Biochemist: Which surface does this 90-residue minibinder cover on prefoldin subunit alpha from Hadesarchaea archaeon?

Target: MPELTEKEREELEKSLLELNRGRVLMEAMREQMALLSTTLSELSSTIETIKKLKELPEGTEILTPIGSGSFVRAKLMPLEKILTGVGAEVVIERTPEEALKFLEEKSAEVGRAVQRLQSEMANLQQKMEDLRPQIEKLLSKVKEK

Starting binder: NRKFLAKLLEILERDADENKEAHEREMERLERLLSRSGGDDSEEGRMIRQFMQLMEREMEAWDRIDRDIIELLREIIEEEEEEEEEEERR

Co-folded model of the target and the binder:
């Protein structure tokens, strides 16, 4: 059986390392997709909650969770302004309509990020599928020598 | 040749196993998220289910790639071992 040339060894090692890099990138993309899905679900729930709160009379009793399945009763203040966290522990006041617009725009942004990530994952998968015959060809060539 | 190819095989088998473990971890995470989103009745749940289906197809494609390459590497390594054993008998 003939020995592999230095160039053949380098090409095989490079191709297998590229295949492994593709797996690592795909794993990172899968994790990012899961995080985006969580964010989208949370945004949808918040939007629904705000819409339902707008339908409630002022002073309606609500149950506020305090953890471990426990609640306290609270009264809903007039829903003219909603306090929205914007990062760095900063909160700003918005009307319910402004809050819904903000959250709906954020939801659309996250949805576009999901679509881009899906396209990137498909492209990476195709690149890796193209690598397979190249590696197989190199190995078959070595076998036949 | 045999030691070089054996090292590549070891790396590929390890990487394939790690990929499968990562896939299973993410599928479990998505299953929990699907349960909290109300299942297939919500738009969010249907999106999660669709992504899970894509991940299953992706993993099957990776399994096929890995299996084909691993099988060929093992065959070549076995031939190298047989040739080395014959030369040692001489």
């Amino acid at each position: 059986m003939p020995e592999l040339t230095e160039k053949e060894r380098e090409e095989l090692e490079k191709s297998l390392l590229e295949l492994n890099r593709g797996r690592v990138l795909m794993e990172a993309m899968r994790e990012q997709m899961a995080l985006l899905s969580t964010t989208l679900s949370e945004l949808s729930s918040t939007i629904e909650t705000i819409k339902k709160l707008k339908e409630l009379p002022e002073g309606t009793e609500i149950l506020t969770p305090i953890g471990s399945g426990s609640f306290v009763r609270a009264k809903l203040m007039p829903l003219e302004k909603i306090l929205t966290g914007v990062g760095a522990e900063v909160v700003i006041e918005r009307t319910p309509e402004e809050a819904l617009k903000f959250l709906e725009e954020k939801s659309a942004e996250v949805g576009r990020a999901v679509q881009r990530l899906q396209s990137e994952m498909a492209n990476l998968q195709q690149k890796m599928e193209d690598l397979r015959p190249q590696i197989e060809k190199l190995l078959s060539k070595v076998k036949e020598k | 040749n045999r030691k070089f190819l054996a090292k590549l095989l070891e790396i590929l088998e390890r990487d394939a196993d790690e990929n499968k473990e990562a896939h299973e971890r993410e599928m479990e995470r998505l299953e929990r998220l699907l349960s909290r989103s109300g299942g297939d009745d919500s738009e969010e749940g249907r999106m999660i289910r669709q992504f899970m289906q894509l991940m299953e197809r992706e993993m099957e494609a990776w399994d096929r790639i890995d299996r084909d390459i691993i099988e060929l590497l093992r065959e070549i390594i076995e031939e190298e071992e047989e040739e080395e054993e014959e030369e040692e008998r001489r």

Structural biologist: Its two helices lie along the target's long N- and C-terminal helices, covering leucines and methionines interspersed with charged residues. Every structure and binding outcome here is computed, not measured. Each mutant is built on and compared with the reference, the best design so far.

Biochemist: Does p.Asn19Arg hold the target more tightly?

Structural biologist: Seemingly not; its predicted grip loosens. Asn19 touches target Arg23 and hydrogen-bonds to Arg30. The mutant cannot be placed reliably, but those arginines plausibly repel another positive charge.

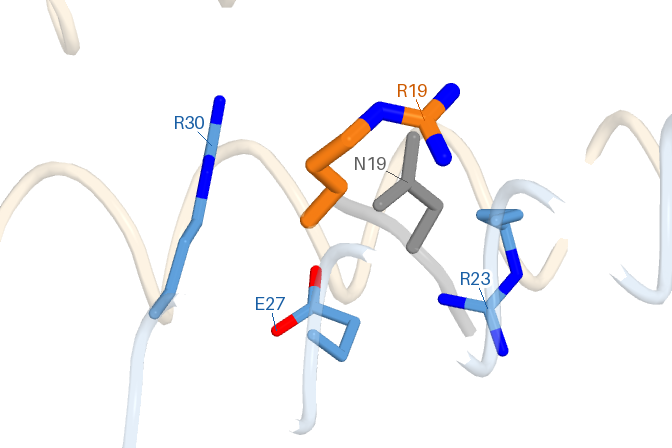
p.Asn19Arg, with the old side chain gray, the new one orange, and target Arg23, Glu27 and Arg30 blue. Only one of the repeated predictions is pictured each time, with dashes for its possible hydrogen bonds; the text follows the consensus of the predictions, so the two can differ.

Biochemist: How does p.Asp15Glu + p.Asn19Asp stack up against the reference?

Structural biologist: Roughly level in predicted binding. Asp19 forms salt bridges with target Arg23 and Arg30, but Glu15 loses Arg23, and both new carboxylates approach target Glu27. Attraction and repulsion may cancel.

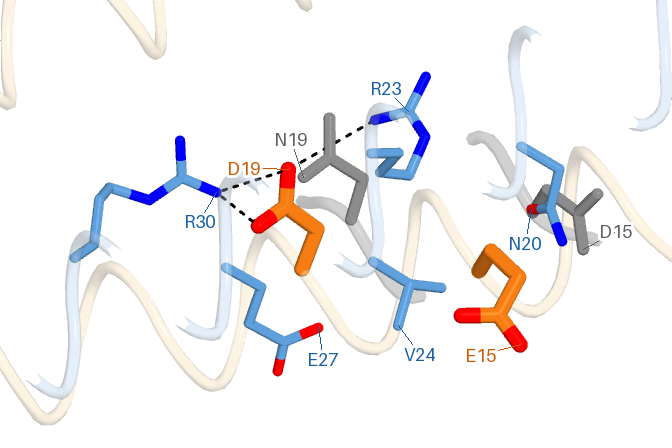
p.Asp15Glu + p.Asn19Asp beside target Asn20, Arg23, Glu27 and Arg30.

Biochemist: Is it a worse binder after p.Phe4Leu + p.Asp15Phe?

Structural biologist: Yes, predicted to be far worse, with no dependable pose. Originally, Phe4 rests against target Leu4 and Arg9, and Asp15 against Asn20 and Arg23. Shrinking the former or making the latter hydrophobic could be responsible.

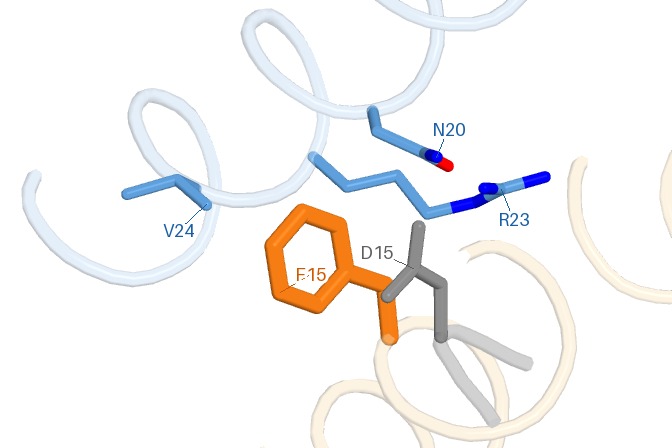
p.Asp15Phe beside target Asn20, Arg23 and Val24.

Biochemist: Is p.Trp62Leu going to bind worse?

Structural biologist: Yes, worse, by prediction. Trp62 nestles among target Leu19, Gly22, Arg23 and Met128 and hydrogen-bonds to Gln125. The mutant's placement is uncertain, but leucine probably cannot span both helices as the indole does.

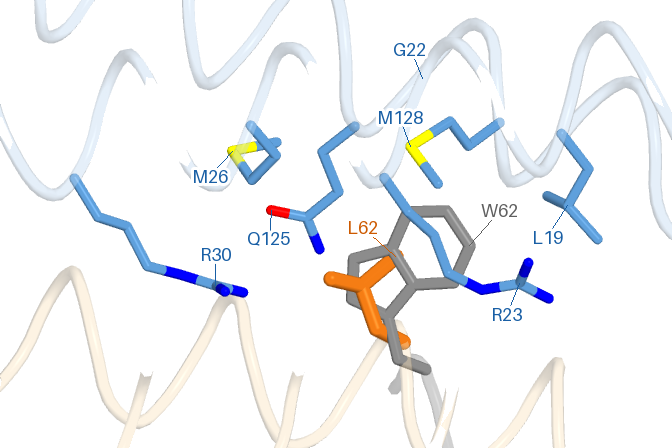
p.Trp62Leu among target Leu19, Gly22, Arg23, Gln125 and Met128.

Biochemist: Does p.Ile65Arg undermine what the reference does well?

Structural biologist: Yes, it severely undermines predicted binding and leaves no trustworthy pose. Ile65 contacts target Leu19, Glu129 and Arg132; a long, positive side chain may disrupt that packing and repel Arg132.

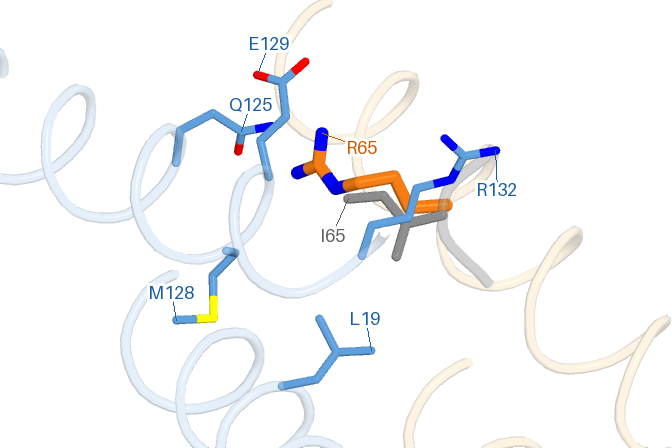
p.Ile65Arg among target Leu19, Glu129 and Arg132.

Biochemist: Would p.Leu72Ile compromise the binder's hold?

Structural biologist: Unlikely; the modelled hold stays about the same. Isoleucine keeps leucine's contact with target Leu139 and adds Glu136, so either hydrophobic shape seems acceptable. The starting design remains the reference.

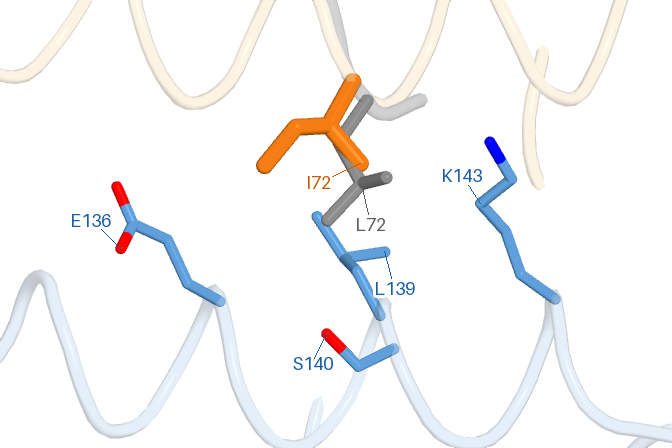
p.Leu72Ile beside target Glu136 and Leu139.

Biochemist: Does p.Phe51Met hold on more tightly?

Structural biologist: Seemingly yes, in the prediction. Phe51 contacts target Met33, whereas Met51 also reaches Ser37 and Val114. A flexible chain may fit between the target's helices better than a rigid ring. This becomes the reference.

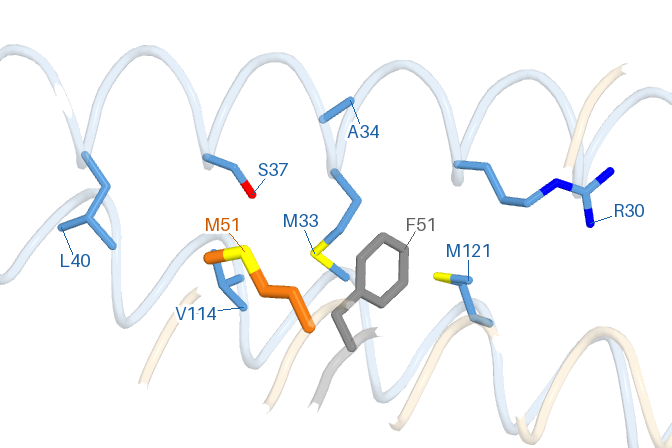
p.Phe51Met among target Met33, Ser37 and Val114.

Biochemist: How does p.Leu33Tyr compare with that reference?

Structural biologist: Behind it in predicted binding. Tyrosine keeps leucine's contacts with target Ser37 and Thr38 and adds a hydrogen bond to Thr38, so local contacts don't explain it. Losses elsewhere, including binder His23 against target Arg30, suggest the bulk shifts the helix.

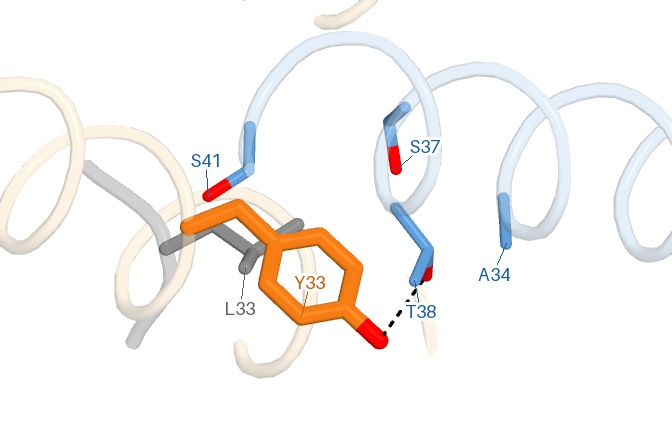
p.Leu33Tyr beside target Ser37 and Thr38.

Biochemist: Is the binder worse after p.Asp66Val + p.Leu73Phe?

Structural biologist: No, it is expected to bind about the same. Val66 gives up a salt bridge to target Arg23 and only grazes Leu19, while Phe73 keeps target Leu139 and adds Leu12. The gain may offset the loss; neither mutation is kept.

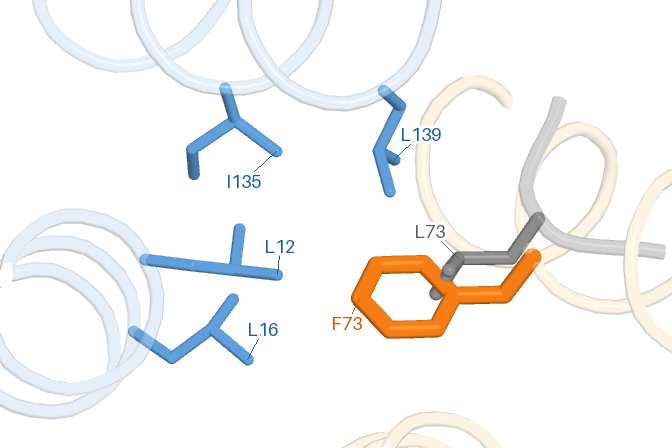
p.Leu73Phe among target Leu12, Leu16, Ile135 and Leu139.

Biochemist: Is p.Asp66Glu + p.Leu72Ile going to bind worse?

Structural biologist: Yes, computed binding is worse. Glu66 merely brushes target Arg23, losing the salt bridge, while Ile72 retains target Glu136 and Leu139. Since p.Leu72Ile alone is neutral in the starting design, suspicion falls on Glu66.

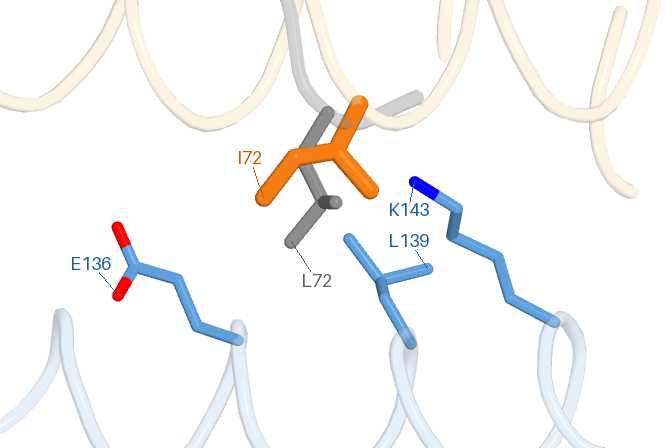
p.Leu72Ile beside target Glu136, Leu139 and Lys143.

Biochemist: Does p.Glu79Pro undermine the reference?

Structural biologist: Yes, predicted binding suffers. Glu79 forms a salt bridge with target Lys143, whereas proline makes no lasting contact. Lacking a backbone amide hydrogen, it may also disturb the helix.

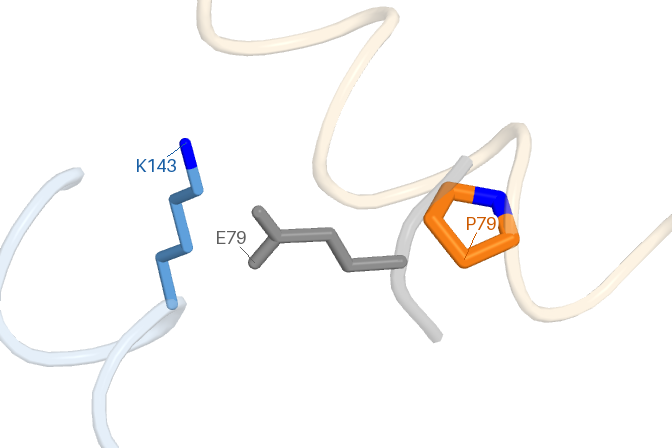
p.Glu79Pro beside target Lys143.

Biochemist: Would p.Asn1Leu + p.Leu33Pro compromise the hold?

Structural biologist: Yes, the modelled hold weakens greatly. Asn1 hydrogen-bonds to the backbone of target Pro2 and Leu4; Leu1 instead touches Arg9. Pro33 trades target Ser37 and Thr38 for Ser41 and may distort its helix. Either could contribute.

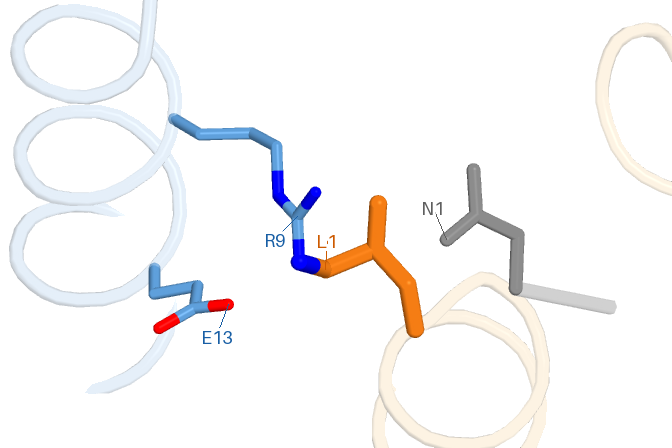
p.Asn1Leu near target Arg9 and Glu13, with the old binder overlaid on the new pose.

Biochemist: Does p.Glu44Gln + p.Gln50Asn grip more tightly?

Structural biologist: Seemingly not; the predicted grip stays similar. Gln44 preserves contacts with target Ser41 and Ser44, adding a hydrogen bond to the latter. Asn50 loses only a glancing contact with target Gln118.

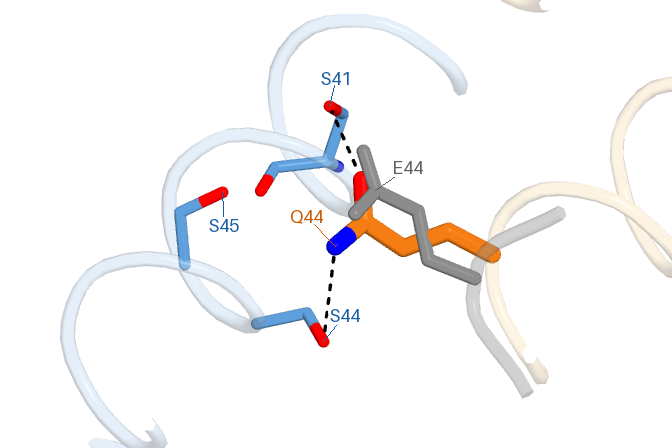
p.Glu44Gln beside target Ser41, Ser44 and Ser45.

Biochemist: How does p.Asp66Glu alone stack up?

Structural biologist: Behind the reference in computed binding. Again the salt bridge to target Arg23 fades to a faint touch. The charge is unchanged, so aspartate's shorter reach apparently positions it better.

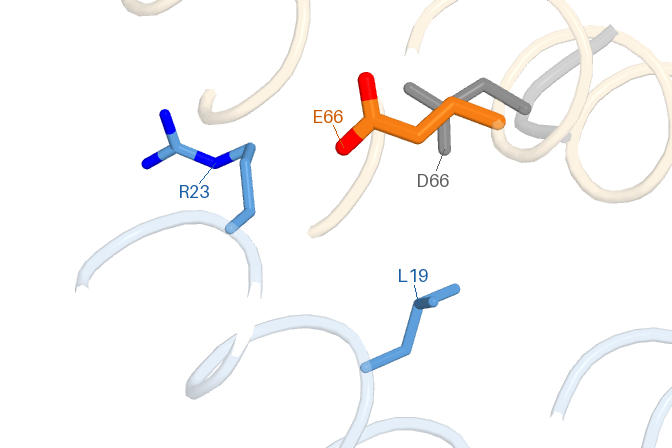
p.Asp66Glu beside target Leu19 and Arg23.

Biochemist: Is it a worse binder after p.Trp62Tyr?

Structural biologist: Yes, far worse by prediction, without a reliable pose. In this reference, Trp62's site also includes target Met26. With leucine and tyrosine both falling short, the indole's size and shape probably matter beyond hydrophobicity or aromaticity.

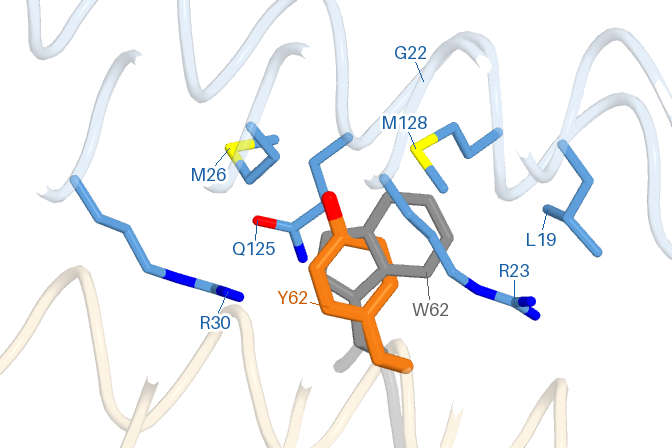
p.Trp62Tyr among target Leu19, Gly22, Arg23, Met26 and Met128.

Biochemist: Is p.Asn1Gly + p.Glu75His going to bind worse?

Structural biologist: Yes, worse in the model. Gly1 lets go of the target's N-terminus, and His75 replaces a salt bridge to target Lys143 with a hydrogen bond and packing. Their effects cannot be separated.

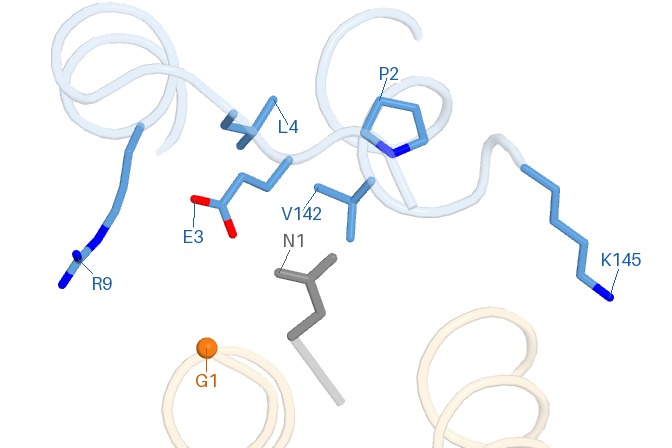
p.Asn1Gly near target Pro2, Glu3 and Leu4.

Biochemist: Does p.Asn1Ile + p.Leu33Val undermine the reference?

Structural biologist: Yes, expected binding weakens. Ile1 finds no stable partner, and Val33 only skims target Ser37, Thr38 and Ser41. As in the other Asn1 mutants, binder Phe4 loses target Leu4 and Arg9, suggesting that Asn1 helps seat this end.

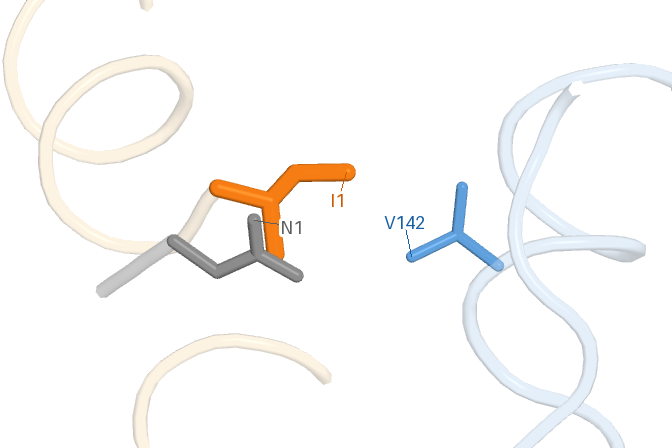
p.Asn1Ile near target Val142, with the old binder overlaid on the new pose.

Biochemist: Would p.Leu33Ala + p.Met47Glu compromise the hold?

Structural biologist: Unlikely; the predicted hold tightens greatly. Ala33 keeps target Ser37, drops Thr38 and gains a backbone hydrogen bond with Ser41. Glu47, like methionine, lies against target Leu40. Binder Leu30 gains target Met33 and Ser37, and binder Arg36 a backbone hydrogen bond with target Ser45, though binder Glu44 loses Ser41. Alanine may let the helix settle closer, but neither mutation is tested alone. Both are kept.

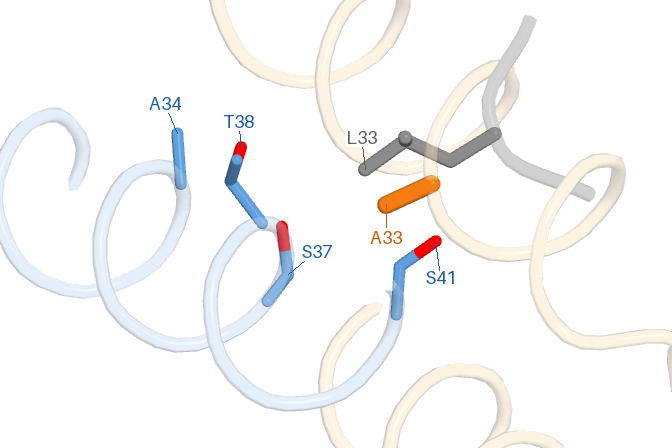
p.Leu33Ala beside target Ser37, Thr38 and Ser41.

Biochemist: Which design is best overall?

Structural biologist: The one carrying p.Leu33Ala + p.Met47Glu + p.Phe51Met, predicted to bind far better than the start, with a confidently modelled interface.

Final binder: NRKFLAKLLEILERDADENKEAHEREMERLERALSRSGGDDSEEGREIRQMMQLMEREMEAWDRIDRDIIELLREIIEEEEEEEEEEERR

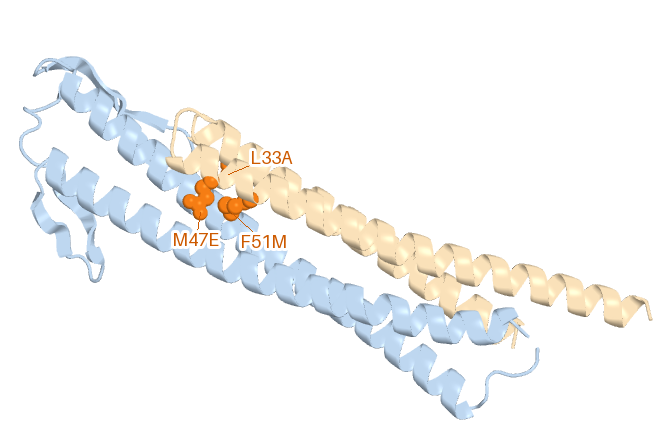
The final complex, target pale blue and binder pale orange, with side chains that differ from the start as orange spheres.

Biochemist: So what does this target want from a binder?

Structural biologist: The predictions favor hydrophobic side chains that bridge its helices: flexible Met51, broad Trp62 and aliphatic Ile65. Around these, they favor binder Asp66 facing target Arg23, asparagine or possibly aspartate at binder position 19, and glutamates near target Lys143. Binder Ala33 and Glu47 are favored as a pair, while position 72 accepts leucine or isoleucine. Asn1 may be worth keeping, although it is never mutated alone and is absent from the final interface.

They disfavor positive charge beside the target's arginines, smaller replacements for Trp62, lengthening Asp66 to glutamate, tyrosine's bulk at position 33, and proline within the binder's helices.